The target is an alpha-ketoglutarate-dependent dioxygenase AlkB-like domain-containing protein from Triparma, possibly just one domain of it. The site spans a helical face and neighbouring strands and loops, and the binder is a nanobody.

Target sequence: MMKNMNDPTSNLSQPIPGLFLIADFLTPDEESALIQNLLTESSPPFKLSNFNGPNFSKRWGVHCNLRDRRVNSPQHPLPSYLIELIEPKLSTLNNPKLQNWKMNEANAISYSKSQNHHLEDHVDDRFLSKEVICNLSLLGDCRMTFTRVKDSTKGLDKGKKGDEVKVLLKRRTLQVLTGEARYNYTHGIRNEDILGDERISITMRESPLTDNKK

Starting nanobody: QVQLVESGGGSVQAGGSLRLSCAASGYTSGIRVMGWFRQAPGKEREGVAALFTSSGTTYYADSVKGRFTVSLDNAKNTVYLQMNSLKPEDTALYYCAAIAPVRTGSGEVIRTPYWGQGTQVTVSA

Predicted complex (target, then binder):
């Protein structure tokens, strides 16, 4: 098991290479203000979604059209309340992959344990997002399940046997997915791993911009 | 689908107290958050306090923390705002809000805030 204890980005240990956790990334007051903005902003609203779910979600920022290989202008720009909170804090982290990272897309997901919400295991699309993905946990804690994706190369299986790992994500924690954590593990949240009754998350990505001249 | 009725507003001298009430009716089983917002003349509406109905988790604006308390009576679907040590800058129209699901005309299910009509709080020096 690899630990990230000596990486200045992570202040929590965990067993998955490329996964960094920064506890107390937000203060309680910062968390409260962000949650209020998320819940009362009606453009966009939280919508019930079965994509990777069910859960309620909303989105801001660019939308990449894979069919046309174009980046469309957002219907909902990234909100200033998110950018102004997050970008200064990221600049204080000592991680080379974050130094040139700039979000242009975000989504928030609201989970209710009592409504059987969950997040299906998945790997974020390589075309729709560059390597680094940041995720904030708000309101409640969860355990995220990471499962190694098996590679198939002419009869060889490089995945670990019994390779499911649950990682605790406490409220106000920033999770940064890079490297193996980003590409070689699926991640998801089972309903029973929503601790308490409610959780809100915000995922922030840098979508690769497609040259419109093509 | 959700209707909210506020009460308890009025005029008070600085240092005084008021208790606001907000009763929810209609489709109340879907309400996940209840809370209070306020709007002073010429200012944007701002959040004051909120409560998640299932966990009891509360949130307060910095300007009211320690002076205001939000609480919920689940049996009555009523949220309260106890306002102590009132200051002239607390003068505003106070709105109750509830976050609940609604089905849109396109068939999507969204969560949206429902608002009451507001109750005036005036704090004189």

Numbering runs sequentially along each chain, with no antibody scheme, and all mutations are in the binder. Every structure and binding effect here is computed, not measured.

## Round 1

S54R replaces a CDR2 serine resting against target D197. R111F replaces a CDR3 arginine that lies on target F56 and hydrogen-bonds to target S110 and Q115. Predicted binding is about the same, so the starting design stays. R54 reaches target S112 and E198, while F111 keeps a backbone hydrogen bond to target F46 and lies against F46 and F56. Lost polar contacts may offset these gains.

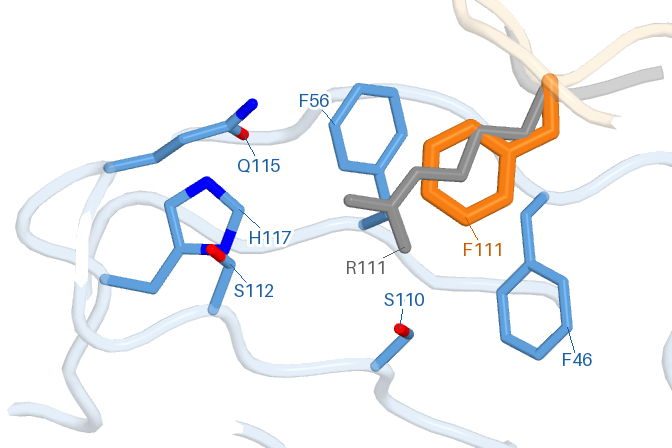
R111F near target F46, F56 and S110, with the old side chain gray, the new one orange and target residues blue. Each close-up shows one of several predicted models, with close polar atoms joined by dashes; some don't hold up in repeat predictions, and the text doesn't count them.

## Round 2

F52S, S54G and Y59W all alter CDR2. F52 touches target I35, L39 and L139, and S54 meets D197. Y59 touches target S32, I35 and L139 and hydrogen-bonds to R171. The variant is predicted to bind worse and has no reliable placement. Stripping the ring from position 52 plausibly uncovers a hydrophobic patch, though any of the three could contribute.

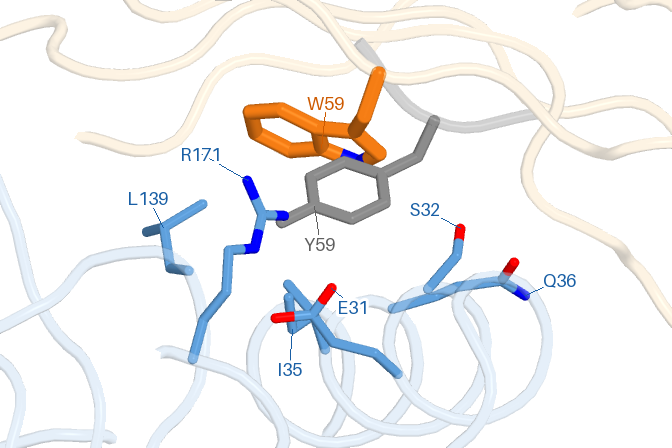
Y59W beside target S32, I35, L139 and R171.

## Round 3

S54D and Y59M revisit the residues facing target D197 and I35, while V109P replaces a CDR3 valine that touches target L48 and F56 and hydrogen-bonds to the L48 backbone. Predicted binding is worse, and the pose is uncertain. Proline lacks the backbone NH often needed for strand pairing, and aspartate may repel target D197.

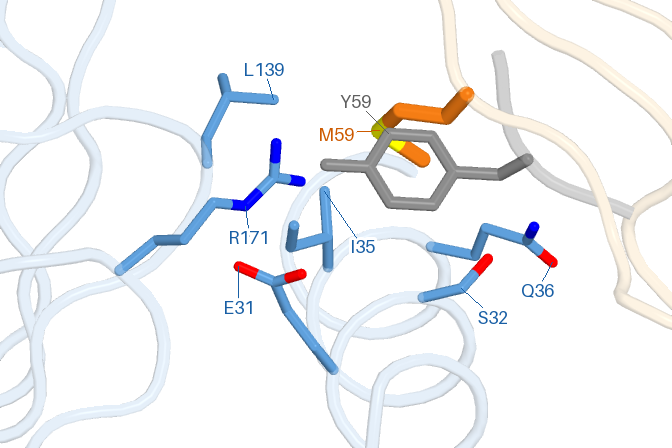
Y59M near target I35, Q36 and L139.

## Round 4

V109Q changes the valine against target L48 and F56, and I110L changes its neighbour against target P45 and K47. Together they are predicted to bind far worse. No dependable pose emerges to explain why, although both original residues are beta-branched, a shape that favors an extended backbone.

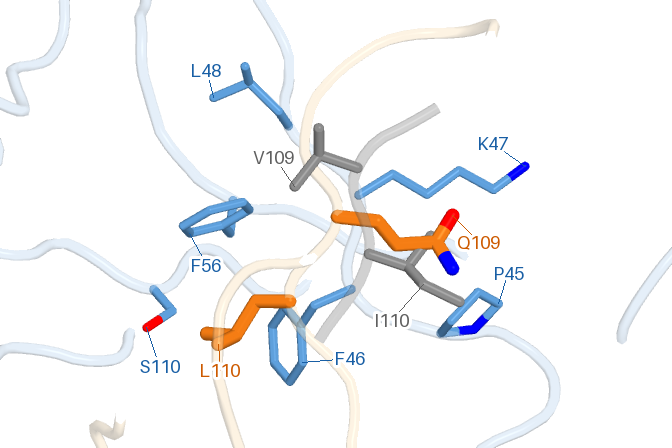
V109Q and I110L alongside target P45, K47, L48 and F56.

## Round 5

F52L replaces the ring on target I35, L39 and L139, and P101L replaces a CDR3 proline with no steady target contact. The pair is predicted to bind far worse, with no trustworthy pose. Leucine may cover the patch less well than phenylalanine, but a change in CDR3 shape is also possible.

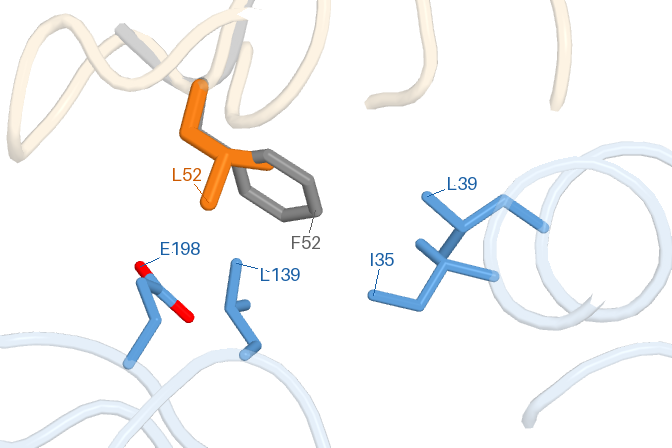
F52L, laid onto the earlier design's pose, near target I35, L39 and L139.

## Round 6

E108N removes a glutamate that forms a salt bridge with target K47, and I110F enlarges the residue against target P45 and K47. This variant is predicted to bind worse. Its placement is unresolved, but neutral asparagine cannot supply the charge pairing, and the ring may be too bulky.

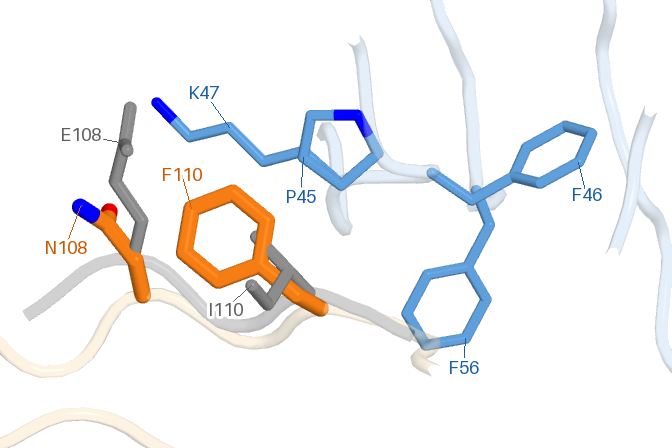
E108N and I110F around target P45 and K47.

## Round 7

V109F puts a ring where valine meets target L48 and F56, and I110R puts a positive charge where isoleucine meets target P45 and K47. Binding is predicted to be far worse. With the pose in doubt, crowding and repulsion from the target lysine are only candidate explanations.

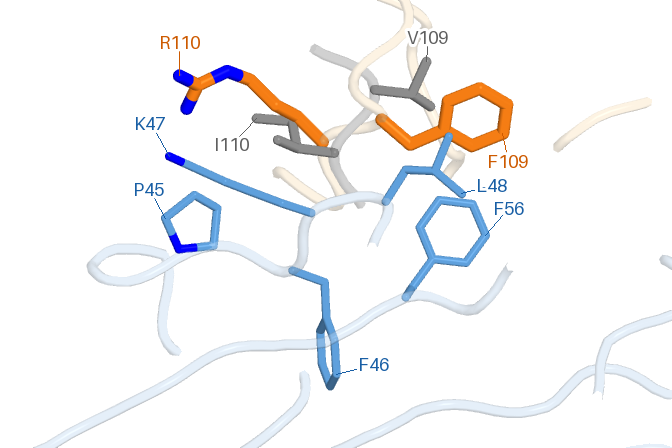
V109F and I110R near target K47, L48 and F56.

## Round 8

F52I changes the contact with target I35, L39 and L139, and V109Q changes the one with target L48 and F56. The design is predicted to bind far worse and cannot be placed with confidence. Every replacement of F52 has accompanied a decline, suggesting that its ring matters, though none is tested alone.

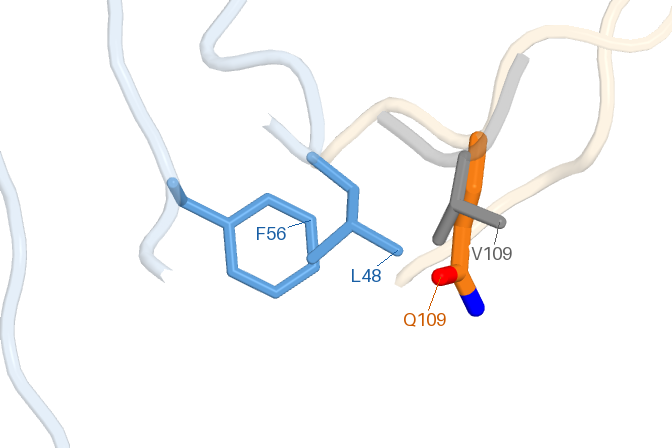
V109Q beside target L48 and F56.

## Round 9

R32K alters a CDR1 arginine paired with target E198, and I99V shortens a CDR3 residue touching target L39. Predicted binding is essentially unchanged, and the starting design remains the best design so far. K32 keeps the salt bridge and V99 still reaches L39, so preserving the chemistry seems enough for both to be tolerated.

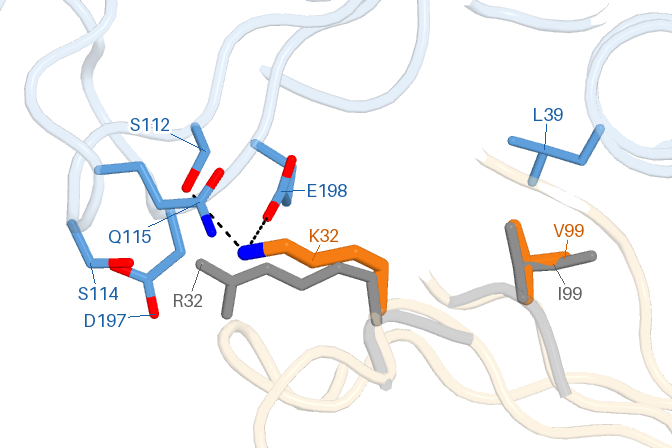
R32K and I99V with target E198 and L39.

## Round 10

Y59D replaces the tyrosine on target S32, I35 and L139, and I99K replaces the isoleucine on target L39. The result is predicted to bind far worse, and no convincing pose is found. Both mutations bring charge to hydrophobic surface, where shedding water is probably costly.

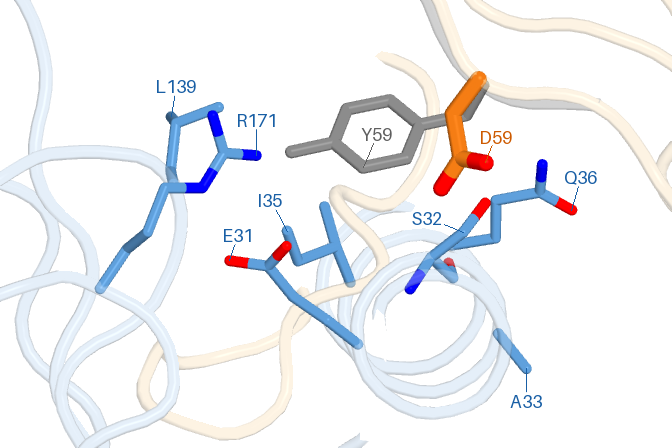
Y59D, laid onto the earlier design's pose, near target S32, I35 and L139.

## Round 11

R32H changes the arginine paired with target E198, and I110L again changes the residue against target P45 and K47. This pair is predicted to bind better and becomes the best design so far.

H32 only grazes target S110 and E198, so the salt bridge appears dispensable. L110 keeps the contacts of isoleucine. Elsewhere, binder P113 and W115 gain contacts with target S42 and T40, respectively, and binder S55 takes over from S54 against target D197. A small shift in seating may explain the gain, but neither mutation can be credited alone.

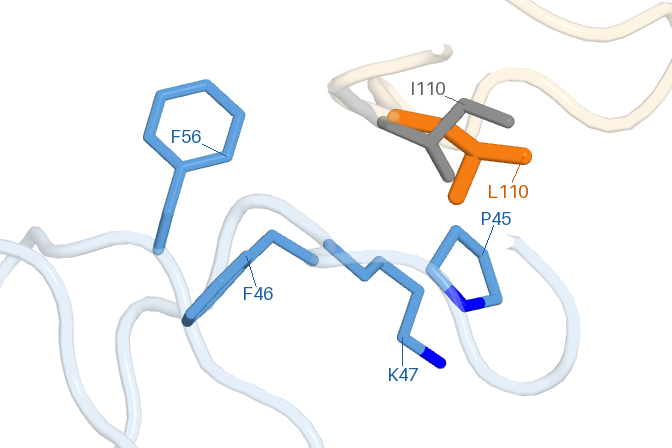
I110L next to target P45 and K47.

## Round 12

S54R and R111F return on the new background. S54 now just brushes target S114 and D197, while R111 lies against target F46 and F56 and hydrogen-bonds to S110. The variant is predicted to bind far worse and is dropped.

R54 now meets target Q115, F111 keeps the aromatic contacts but loses the bond to target S110, and binder S55 leaves target D197. These changes do not clearly explain so large a decline from a pair that was neutral in round 1.

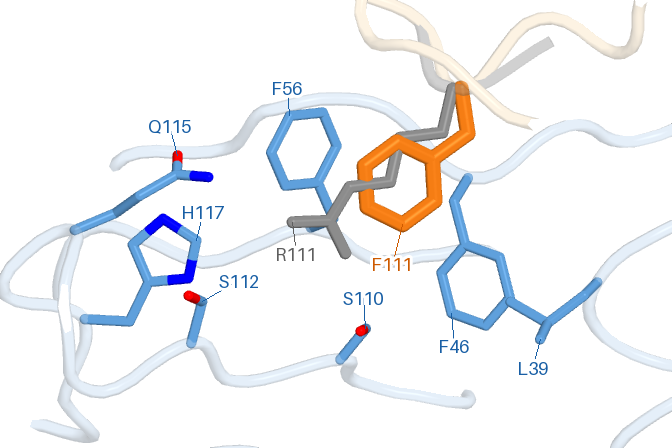
R111F among target F46, F56 and S110.

## Round 13

P101V replaces the proline that still lacks a steady contact, and R111F again replaces the arginine on target F46, F56 and S110. Predicted binding is better, making this the best design so far.

V101 lightly touches target F56, and F111 lies against F46 and F56 with its backbone bond intact. Binder S55 gains a hydrogen bond to target E198, while binder Y59 loses target L139 and R171. Valine may help the loop settle the ring into this aromatic patch, since R111F brought no gain in the rounds that kept P101.

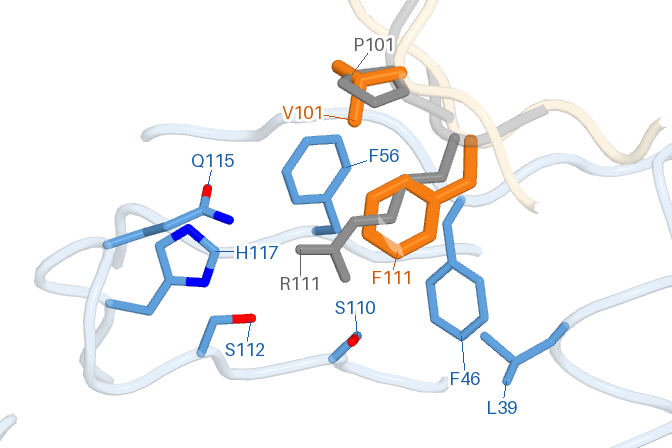
P101V and R111F near target L39, F46 and F56.

## Round 14

V101R, F111L and P113G all alter CDR3, where V101 skims target F56, F111 lies on F46 and F56, and P113 touches target T40 and S42. The trio is predicted to bind far worse and is set aside.

R101 contacts target F56 and L111 keeps the same partners as phenylalanine, but G113 makes no steady contact. Lost packing and a floppier loop are plausible causes, as are the smaller side chain at 111 and the new charge.

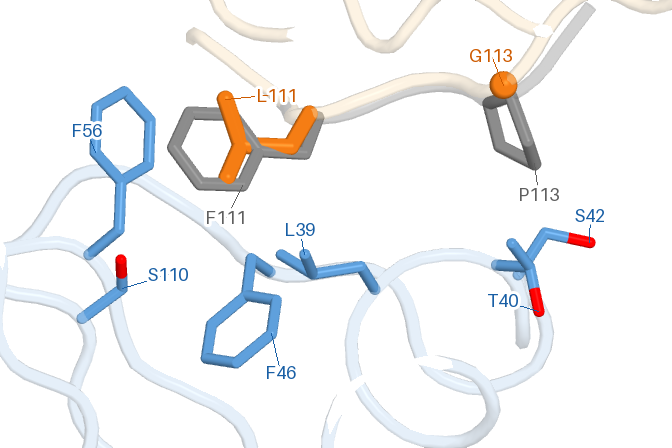
F111L and P113G near target T40, S42, F46 and F56.

## Round 15

S54R replaces a serine that grazes target S114 and Q115. V109Q changes the valine on target L48 and F56, and L110V shortens the leucine on target P45 and K47. The combination is predicted to bind better and is kept.

R54 remains peripheral and V110 holds the same contacts. Q109 keeps its backbone bond and packing with target L48 but leaves F56, which binder V101 now meets more fully. Binder Y59 regains target L139, and binder D62 gains a backbone hydrogen bond with target D29. V109Q accompanied large declines in rounds 4 and 8, so V101 covering F56, or V110 restoring beta-branching, may be what accommodates it here.

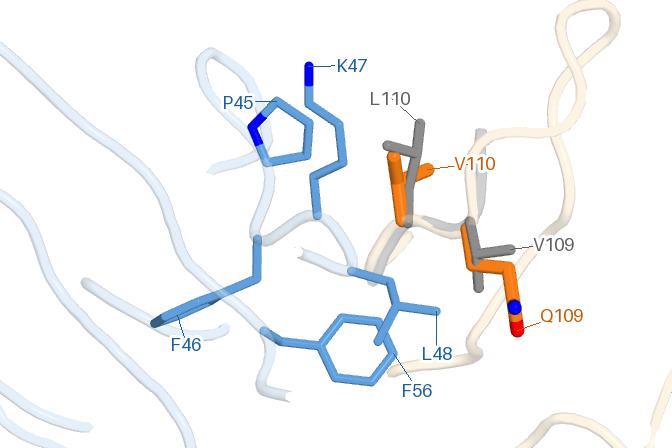
V109Q and L110V alongside target P45, K47, L48 and F56.

## What the target wants

The overall best comes from round 15 and carries R32H, S54R, P101V, V109Q, I110V and R111F. It has a confidently modelled interface and is predicted to bind far better than the start.

Final nanobody: QVQLVESGGGSVQAGGSLRLSCAASGYTSGIHVMGWFRQAPGKEREGVAALFTRSGTTYYADSVKGRFTVSLDNAKNTVYLQMNSLKPEDTALYYCAAIAVVRTGSGEQVFTPYWGQGTQVTVSA

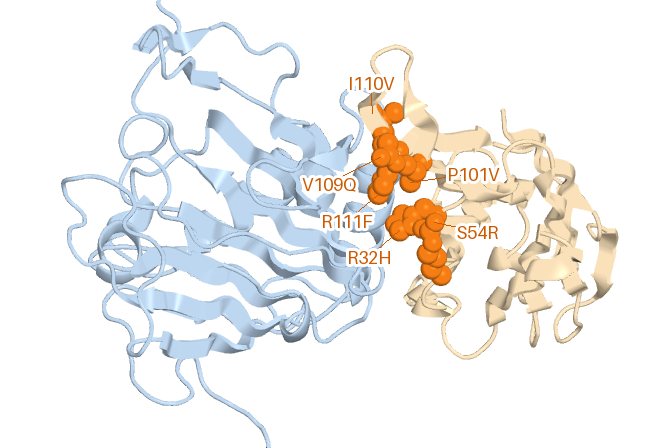
The whole final complex, with the target pale blue, the binder pale orange and side chains that differ from the start as orange spheres.

The predictions favor a CDR3 whose backbone pairs with target L48 and F46 through binder positions 109 and 111. Around that pairing, they favor glutamate at 108 for target K47, an aliphatic residue at 110 against target P45, and phenylalanine at 111 together with valine at 101 over target F56. Target L39, T40 and S42 are served by a small or medium aliphatic residue at 99 and proline at 113. In CDR2, the favored designs keep aromatic F52 and Y59 over the patch around target L139, with S55 bonding to target E198.

The predictions discourage charge at binder positions 59 and 99, smaller residues at 52, proline at 109, bulky or positive residues at 110, loss of the acid at 108 and glycine at 113. Each warning comes from combined mutations, and the mixed results for S54R, V109Q and R111F show how much a substitution can depend on the rest of the design.